# Nanobody variants against a Dabb family protein

Target, a Dabb family protein from Alphaproteobacteria: MRASLLAGTLALASCAMSVQAEPDTEPHLTHNVFFELKDKDETAVQSLVDACYEYLAPHEGIVYFSAGPRHTDYKREVNDLNFDVALTIVFEDTAAQDAYQVTEPHLQFIEEFNENWASVRVFDSLAPSGSD

Starting nanobody (binder), numbered sequentially: QVQLQESGGGLVQPGGSLRLSCAASGFTDGELGTSWVRQAPGEGREWVSVIDRESGSIYYVDSVKGRFTIARDNVKNTLYLLMDSLKSDDTAVYYCAKITMTPGGIIQLYWGQGTQVTVSS

Here is the predicted structure of the unmutated complex.
């Protein structure tokens, strides 16, 4: 009698969905910043998010920009909960990131908001600019 | 215990030159960047020049490009601003600023006391 039932081979290979990509010889730099605030009230959180868009989003060489508060409903063990605002910037290359670091709006953002930062964690990574 | 001290300001005629110095002491944490900032009477602060520590990228505000040069001496732990072809519009108090970060992710912005630059005929 046969008894080989592999129940549970429903590993859905949501295998990498190739996203359309523009030709680019330089890898993109993904700049992730996680802010933990001293004062975490909703007004302080929203003020920092708004400042990210006002001061940081207008920079040249940004491919993608996102800032927002931590989604507090997600509390799985793999979720790091030690931040209040996340900022993600994808720069077209490292030169764009390097230029961003020294701009007046970036420095004004730090000057205005840093006193409420309990900690800042920065993660920089390179990714292919992509092609199909 | 950390300290930034500017020097080298003074009175100079239009077209003259000055070298500003900023001596840093007591810093043990990672520097992210250092800069010169100026403030003229009745005006807000203006970032004159910035050096990013990691990349070495340098910024100058447009009004000083080609006239001012920022330089860093890592042995003396001193930042310089070489100012040539000075104009009356350059009259301001000049501050040195430094941004640091601890391993724990604490960012600090430090300011010096400032040095007066006066360009007058």

All structures and effects on binding described here were predicted computationally, not measured in a laboratory.

## 1. p.Ile107Pro

Binder Ile107, in CDR3, rested against target Trp117 and Val120. With proline, predicted binding was reduced, so the start remained the running best.

The pose shifted: Pro107 touched target Ile110 and Trp117 and formed a backbone hydrogen bond to Asn114. Among the losses was the backbone hydrogen bond between binder Gly105 and target Val120. Proline's rigid ring probably bent the loop away from this pairing.

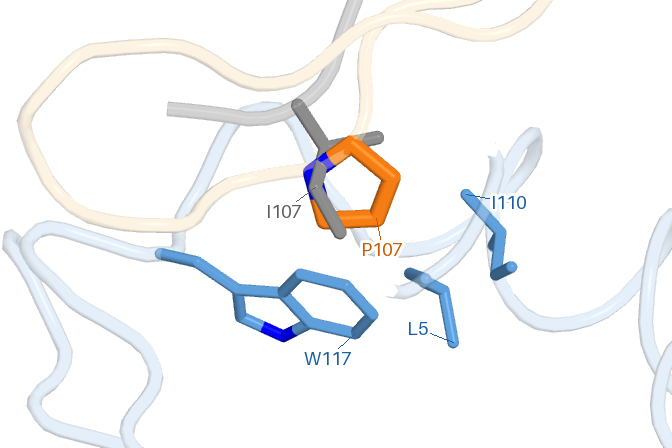
p.Ile107Pro near target Leu5, Ile110 and Trp117 (blue), with the old side chain gray, the new one orange and the old binder overlaid on the new pose. Here and below, any dashes link polar atoms that lie close in one sampled model; some don't hold up in repeat predictions, and the text doesn't count them.

## 2. p.Arg53Ser

Binder Arg53, in CDR2, had no consistent contact with the target. Predicted binding was essentially unchanged by serine, and the replacement was not kept. Ser53 was equally uninvolved, suggesting that this position lay outside the interface.

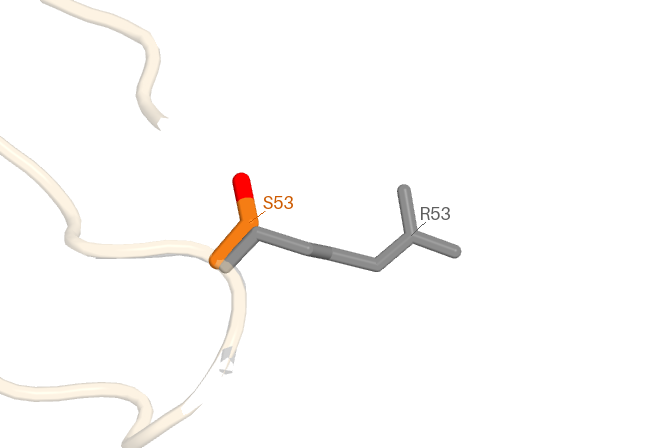
p.Arg53Ser, with no target residue near enough to draw.

## 3. p.Gly104Asn

In the binder's CDR3, Gly104 only grazed target Ser119. The predicted effect of asparagine was neutral, and glycine stayed. Asn104 made the same marginal contact, so its amide apparently found no useful partner.

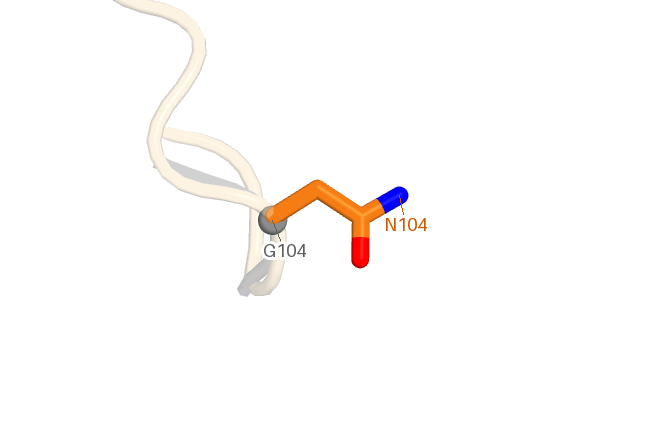
p.Gly104Asn, with no target residue within drawing range.

## 4. p.Tyr59Gly

Binder Tyr59, in CDR2, lay against target Val102. Predicted binding was greatly improved with glycine, and this candidate became the running best.

Gly59 hardly reached Val102. Binder Trp47 traded its contact with target Glu104 for a hydrogen bond to Glu111. Removing the ring may have let the binder settle better against the helical surface. That apparently outweighed lost CDR3 contacts with target Ile110 and Val120, and the approach of binder Glu46 to the like-charged target Glu104.

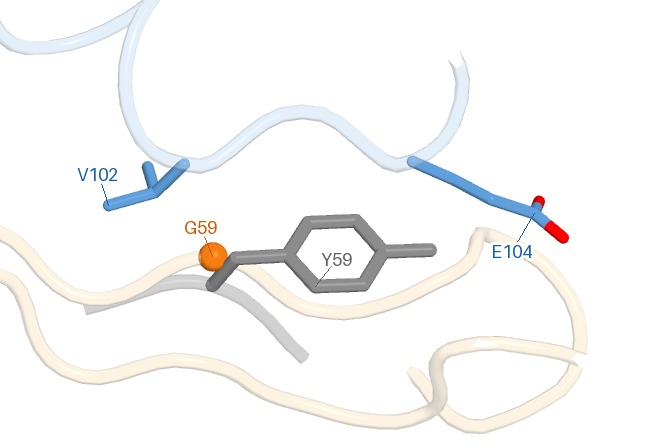
p.Tyr59Gly beside target Val102 and Glu104.

## 5. p.Gly59Val

Binder Gly59, which only brushed target Val102, was changed to valine. This candidate underperformed the running best in silico by a wide margin and was dropped.

Val59 made fuller contact with Val102, and the CDR3 contacts with target Ile110 and Val120 returned. However, binder Trp47 lost its hydrogen bond to target Glu111, and binder Ser57 left target Asp98. The branched side chain probably acted as a wedge.

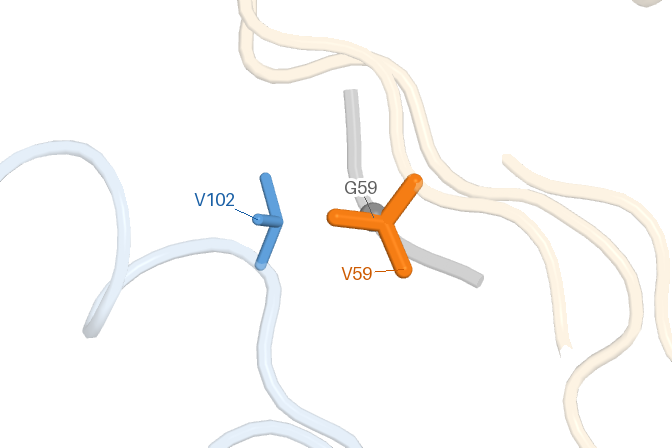
p.Gly59Val beside target Val102.

## 6. p.Gly59Phe

Phenylalanine was also tried in place of binder Gly59, at the fringe of target Val102. The predicted effect was negative, and glycine was retained.

Phe59 leaned on Val102, but the hydrogen bond from binder Trp47 to target Glu111 again disappeared, as did binder Trp111's contact with that glutamate. Every side chain tried here seemed to obstruct the fit, although size alone could not explain why valine fared worse than phenylalanine.

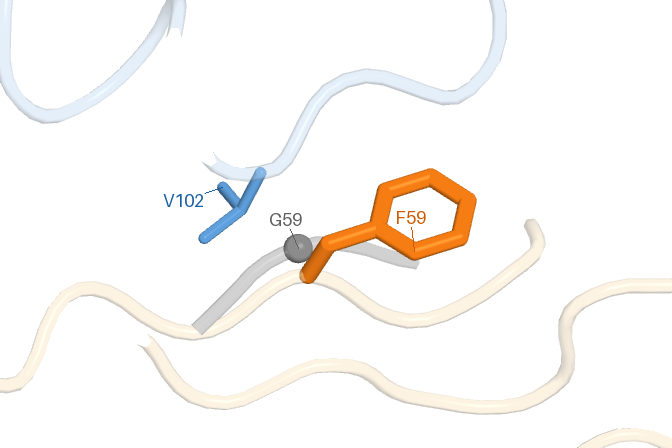
p.Gly59Phe beside target Val102.

## 7. p.Leu109Ile

Binder Leu109, in CDR3, sat against target Glu111. Isoleucine was expected to enhance affinity and joined Gly59 in the running best.

Ile109 touched the same residue, while binder Glu46 was no longer close to target Glu104. Less charge repulsion, or a backbone steadied by β-branching, may have helped, but the local contacts offered no clear explanation.

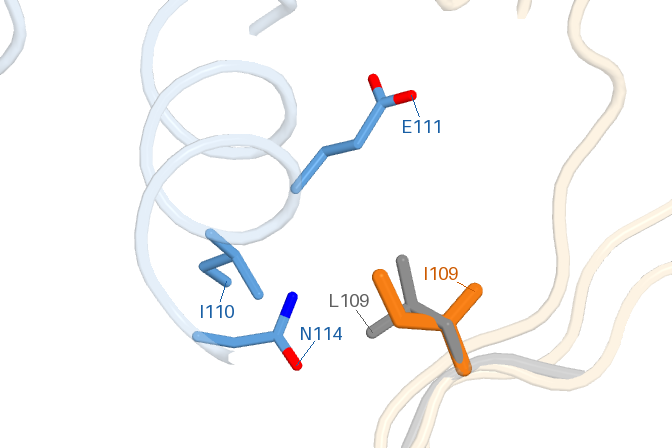
p.Leu109Ile with target Ile110, Glu111 and Asn114.

## 8. p.Gly33Phe

Binder Gly33, in CDR1, made no lasting contact with the target. Phenylalanine was predicted to boost binding and was carried forward with Gly59 and Ile109.

The ring nestled against target Gln101, His106 and Leu107, and binder Ile99 regained contact with target Ile110. Phe33 likely filled an empty space and buried nonpolar surface that glycine could not reach.

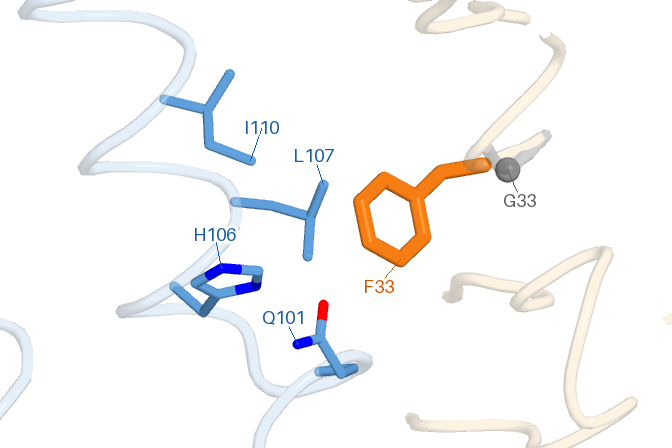
p.Gly33Phe among target Gln101, His106, Leu107 and Ile110.

## 9. p.Ile107Tyr

Binder Ile107 now touched target Asn114 and Trp117. The tyrosine candidate roughly matched the running best in silico and was not adopted.

Tyr107 kept those contacts and added target Ile110 and Val120, while binder Arg45 lost its packing against target Glu111. The gains and the loss may have offset each other.

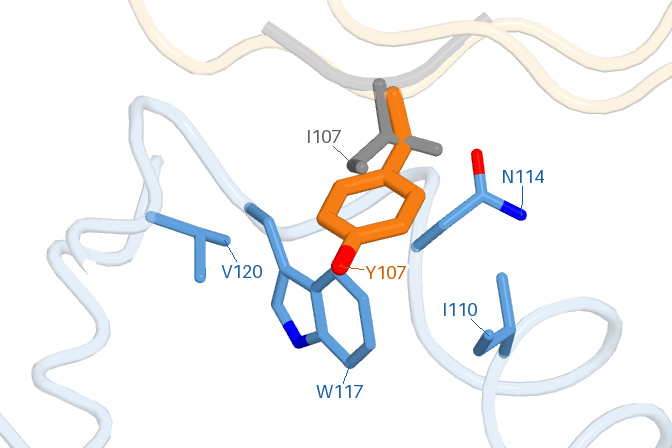
p.Ile107Tyr with target Ile110, Asn114, Trp117 and Val120.

## 10. p.Met101Leu

Binder Met101, in CDR3, skimmed target Val120. Leucine left predicted binding about the same, so methionine stayed. Leu101 touched Val120 just as lightly, and presumably buried little extra surface.

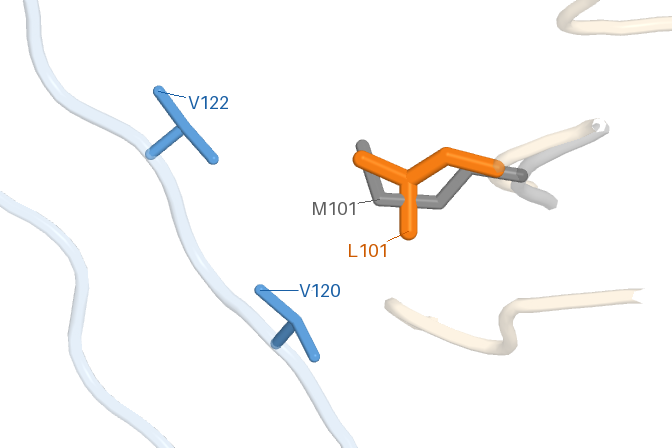
p.Met101Leu near target Val120 and Val122.

## 11. p.Phe33Asp

Binder Phe33 was seated against target Gln101, His106 and Leu107. Aspartate was expected to reduce affinity, and the running best kept phenylalanine.

Asp33 held no stable contact with the target. It was probably too short and too polar for this patch, which, together with the glycine result, pointed to the value of the ring's packing.

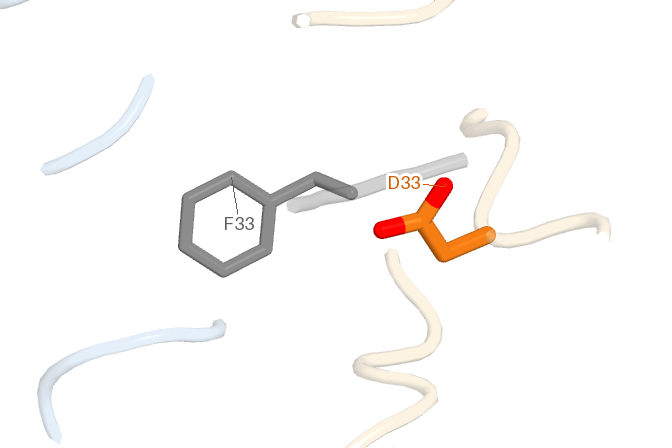
p.Phe33Asp, with the old binder overlaid on the new pose and no target residue near enough to draw.

## 12. p.Ser55Thr

In the binder's CDR2, Ser55 touched target Asp98. The predicted effect of threonine was neutral, and it was not kept. Thr55 preserved the contact, with its extra methyl group apparently adding little.

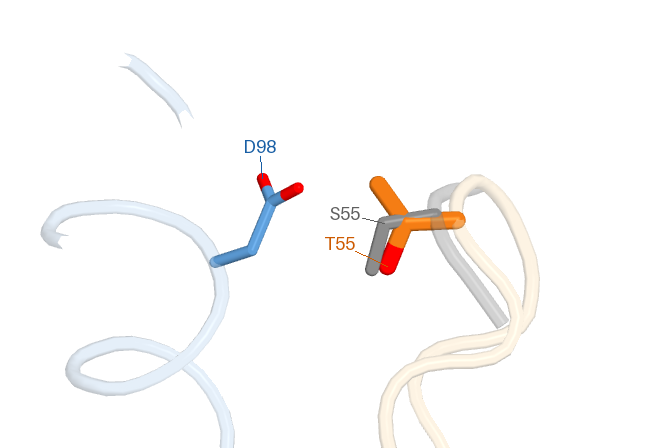
p.Ser55Thr beside target Asp98.

## 13. p.Met101Phe

Binder Met101, in glancing contact with target Val120, was replaced by phenylalanine. Predicted binding was effectively unchanged, and the running best stood.

The ring also scarcely met Val120. Target Asn114 switched partners from binder Ile107 to Ile109, and some framework packing against target Glu104 and Glu111 was lost, with no evident net cost.

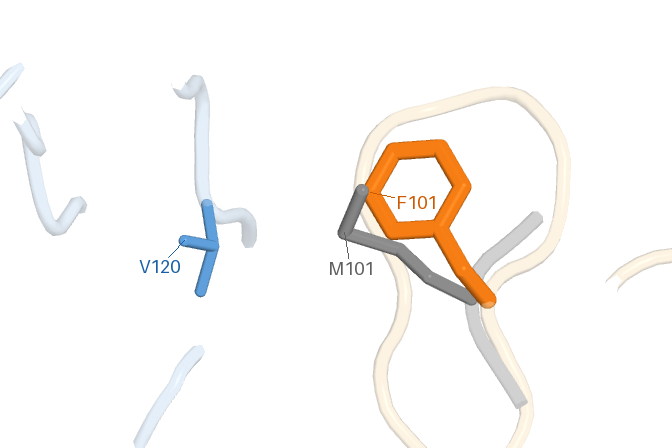
p.Met101Phe near target Val120.

## 14. p.Ile109Pro

Binder Ile109 lay against target Glu111. Proline was predicted to diminish binding, so isoleucine was retained.

Pro109 touched target Asn114 instead, and binder Arg45 and Val61 lost their packing against target Glu111 and Glu104, respectively. Proline restricts the backbone and lacks an amide hydrogen, so it may have distorted the base of CDR3 and loosened the neighboring framework contacts.

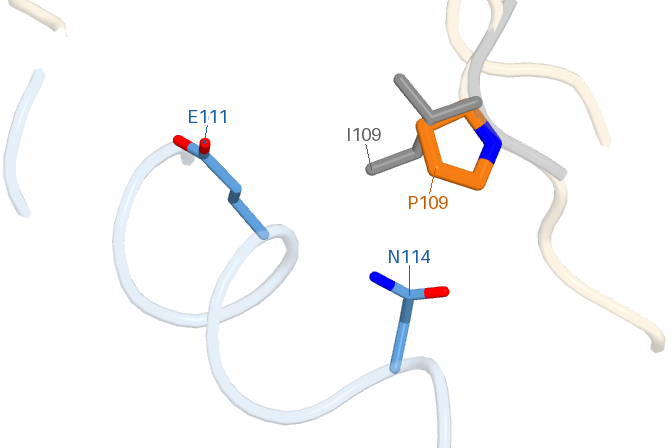
p.Ile109Pro with target Glu111 and Asn114.

## 15. p.Gly105Trp

The backbone of binder Gly105, in CDR3, was hydrogen-bonded to that of target Val120. In silico, tryptophan performed on a par with the running best and was not carried forward.

Trp105 kept the bond and added contact with target Arg121, amid some repacking elsewhere. The backbone pairing seemed to matter more here than the side chain.

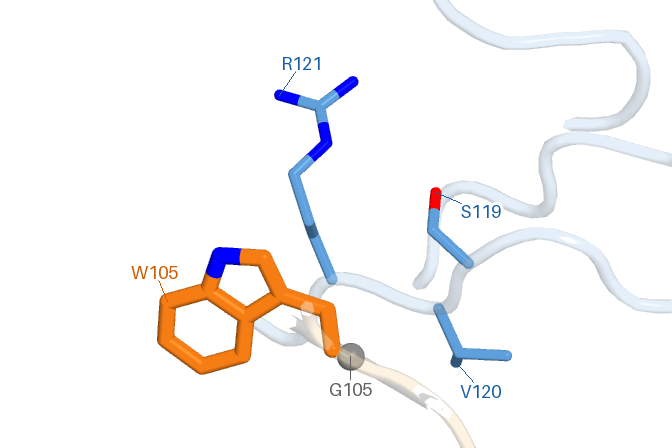
p.Gly105Trp with target Ser119, Val120 and Arg121.

## 16. p.Met101Tyr

Tyrosine took the place of binder Met101, which lightly touched target Val120. No appreciable change in affinity was predicted, and methionine remained.

Tyr101 formed a hydrogen bond to the backbone of Val120, while binder Ile107 lost contact with target Asn114. The new bond may only have compensated for that loss or for displaced water.

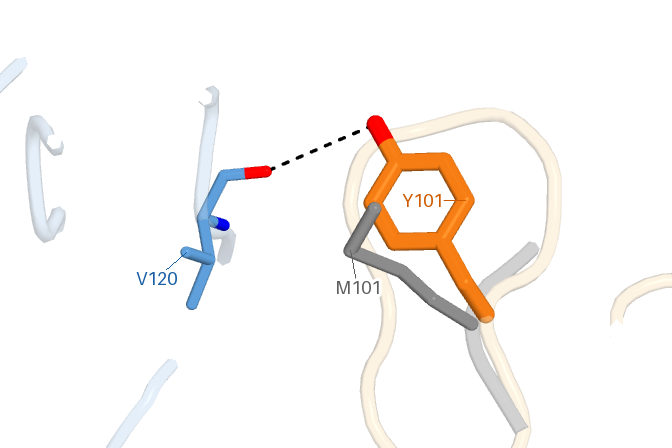
p.Met101Tyr near target Val120.

## 17. p.Ser55Arg

Binder Ser55, resting against target Asp98, was changed to arginine. Predicted binding was about unchanged, and serine was kept.

Arg55 retained the contact and added a salt bridge to Asp98. The cost of desolvating the charges and ordering a long side chain may have cancelled the attraction.

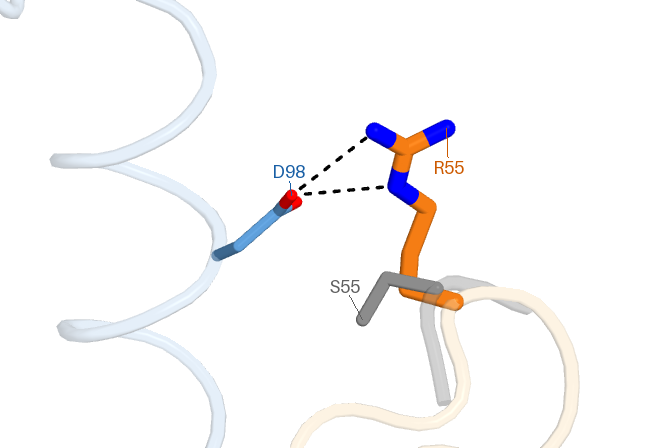
p.Ser55Arg beside target Asp98.

## The overall best and what the predictions favored

Candidate 8, carrying p.Gly33Phe + p.Tyr59Gly + p.Leu109Ile, was the overall best. It far outperformed the start in silico, and its interface was predicted with confidence.

Final sequence: QVQLQESGGGLVQPGGSLRLSCAASGFTDGELFTSWVRQAPGEGREWVSVIDRESGSIGYVDSVKGRFTIARDNVKNTLYLLMDSLKSDDTAVYYCAKITMTPGGIIQIYWGQGTQVTVSS

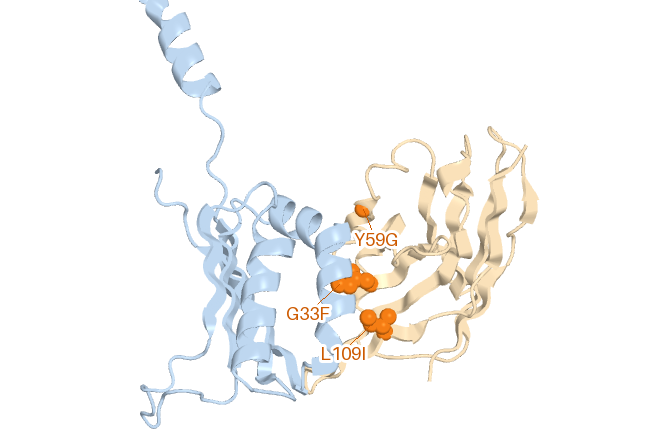
The final complex, with the target pale blue, the binder pale orange and side chains that differ from the start as orange spheres.

Against the target's helical surface, the predictions favored an aromatic ring at binder position 33, facing target Gln101, His106 and Leu107. They preferred glycine at binder position 59, beside target Val102, and isoleucine at 109, against target Glu111.

The binder's framework also carried the modelled interface: Arg45 formed a salt bridge with target Glu111, Trp47 hydrogen-bonded to it, and Trp111 lay against it. Nonpolar binder Val50 covered target Val102 and Leu107, and binder Ile99 met target Ile110. Further along CDR3, the favored arrangement paired the backbone of position 105 with target Val120 and placed a bulky residue, isoleucine or tyrosine, at 107 against target Trp117.

Added bulk or polar bonds at binder positions 55, 101 and 105 brought no predicted gain, nor did the replacements at 53 and 104. The predictions argued against valine or aromatic residues at 59, glycine or aspartate at 33, and proline at 107 or 109.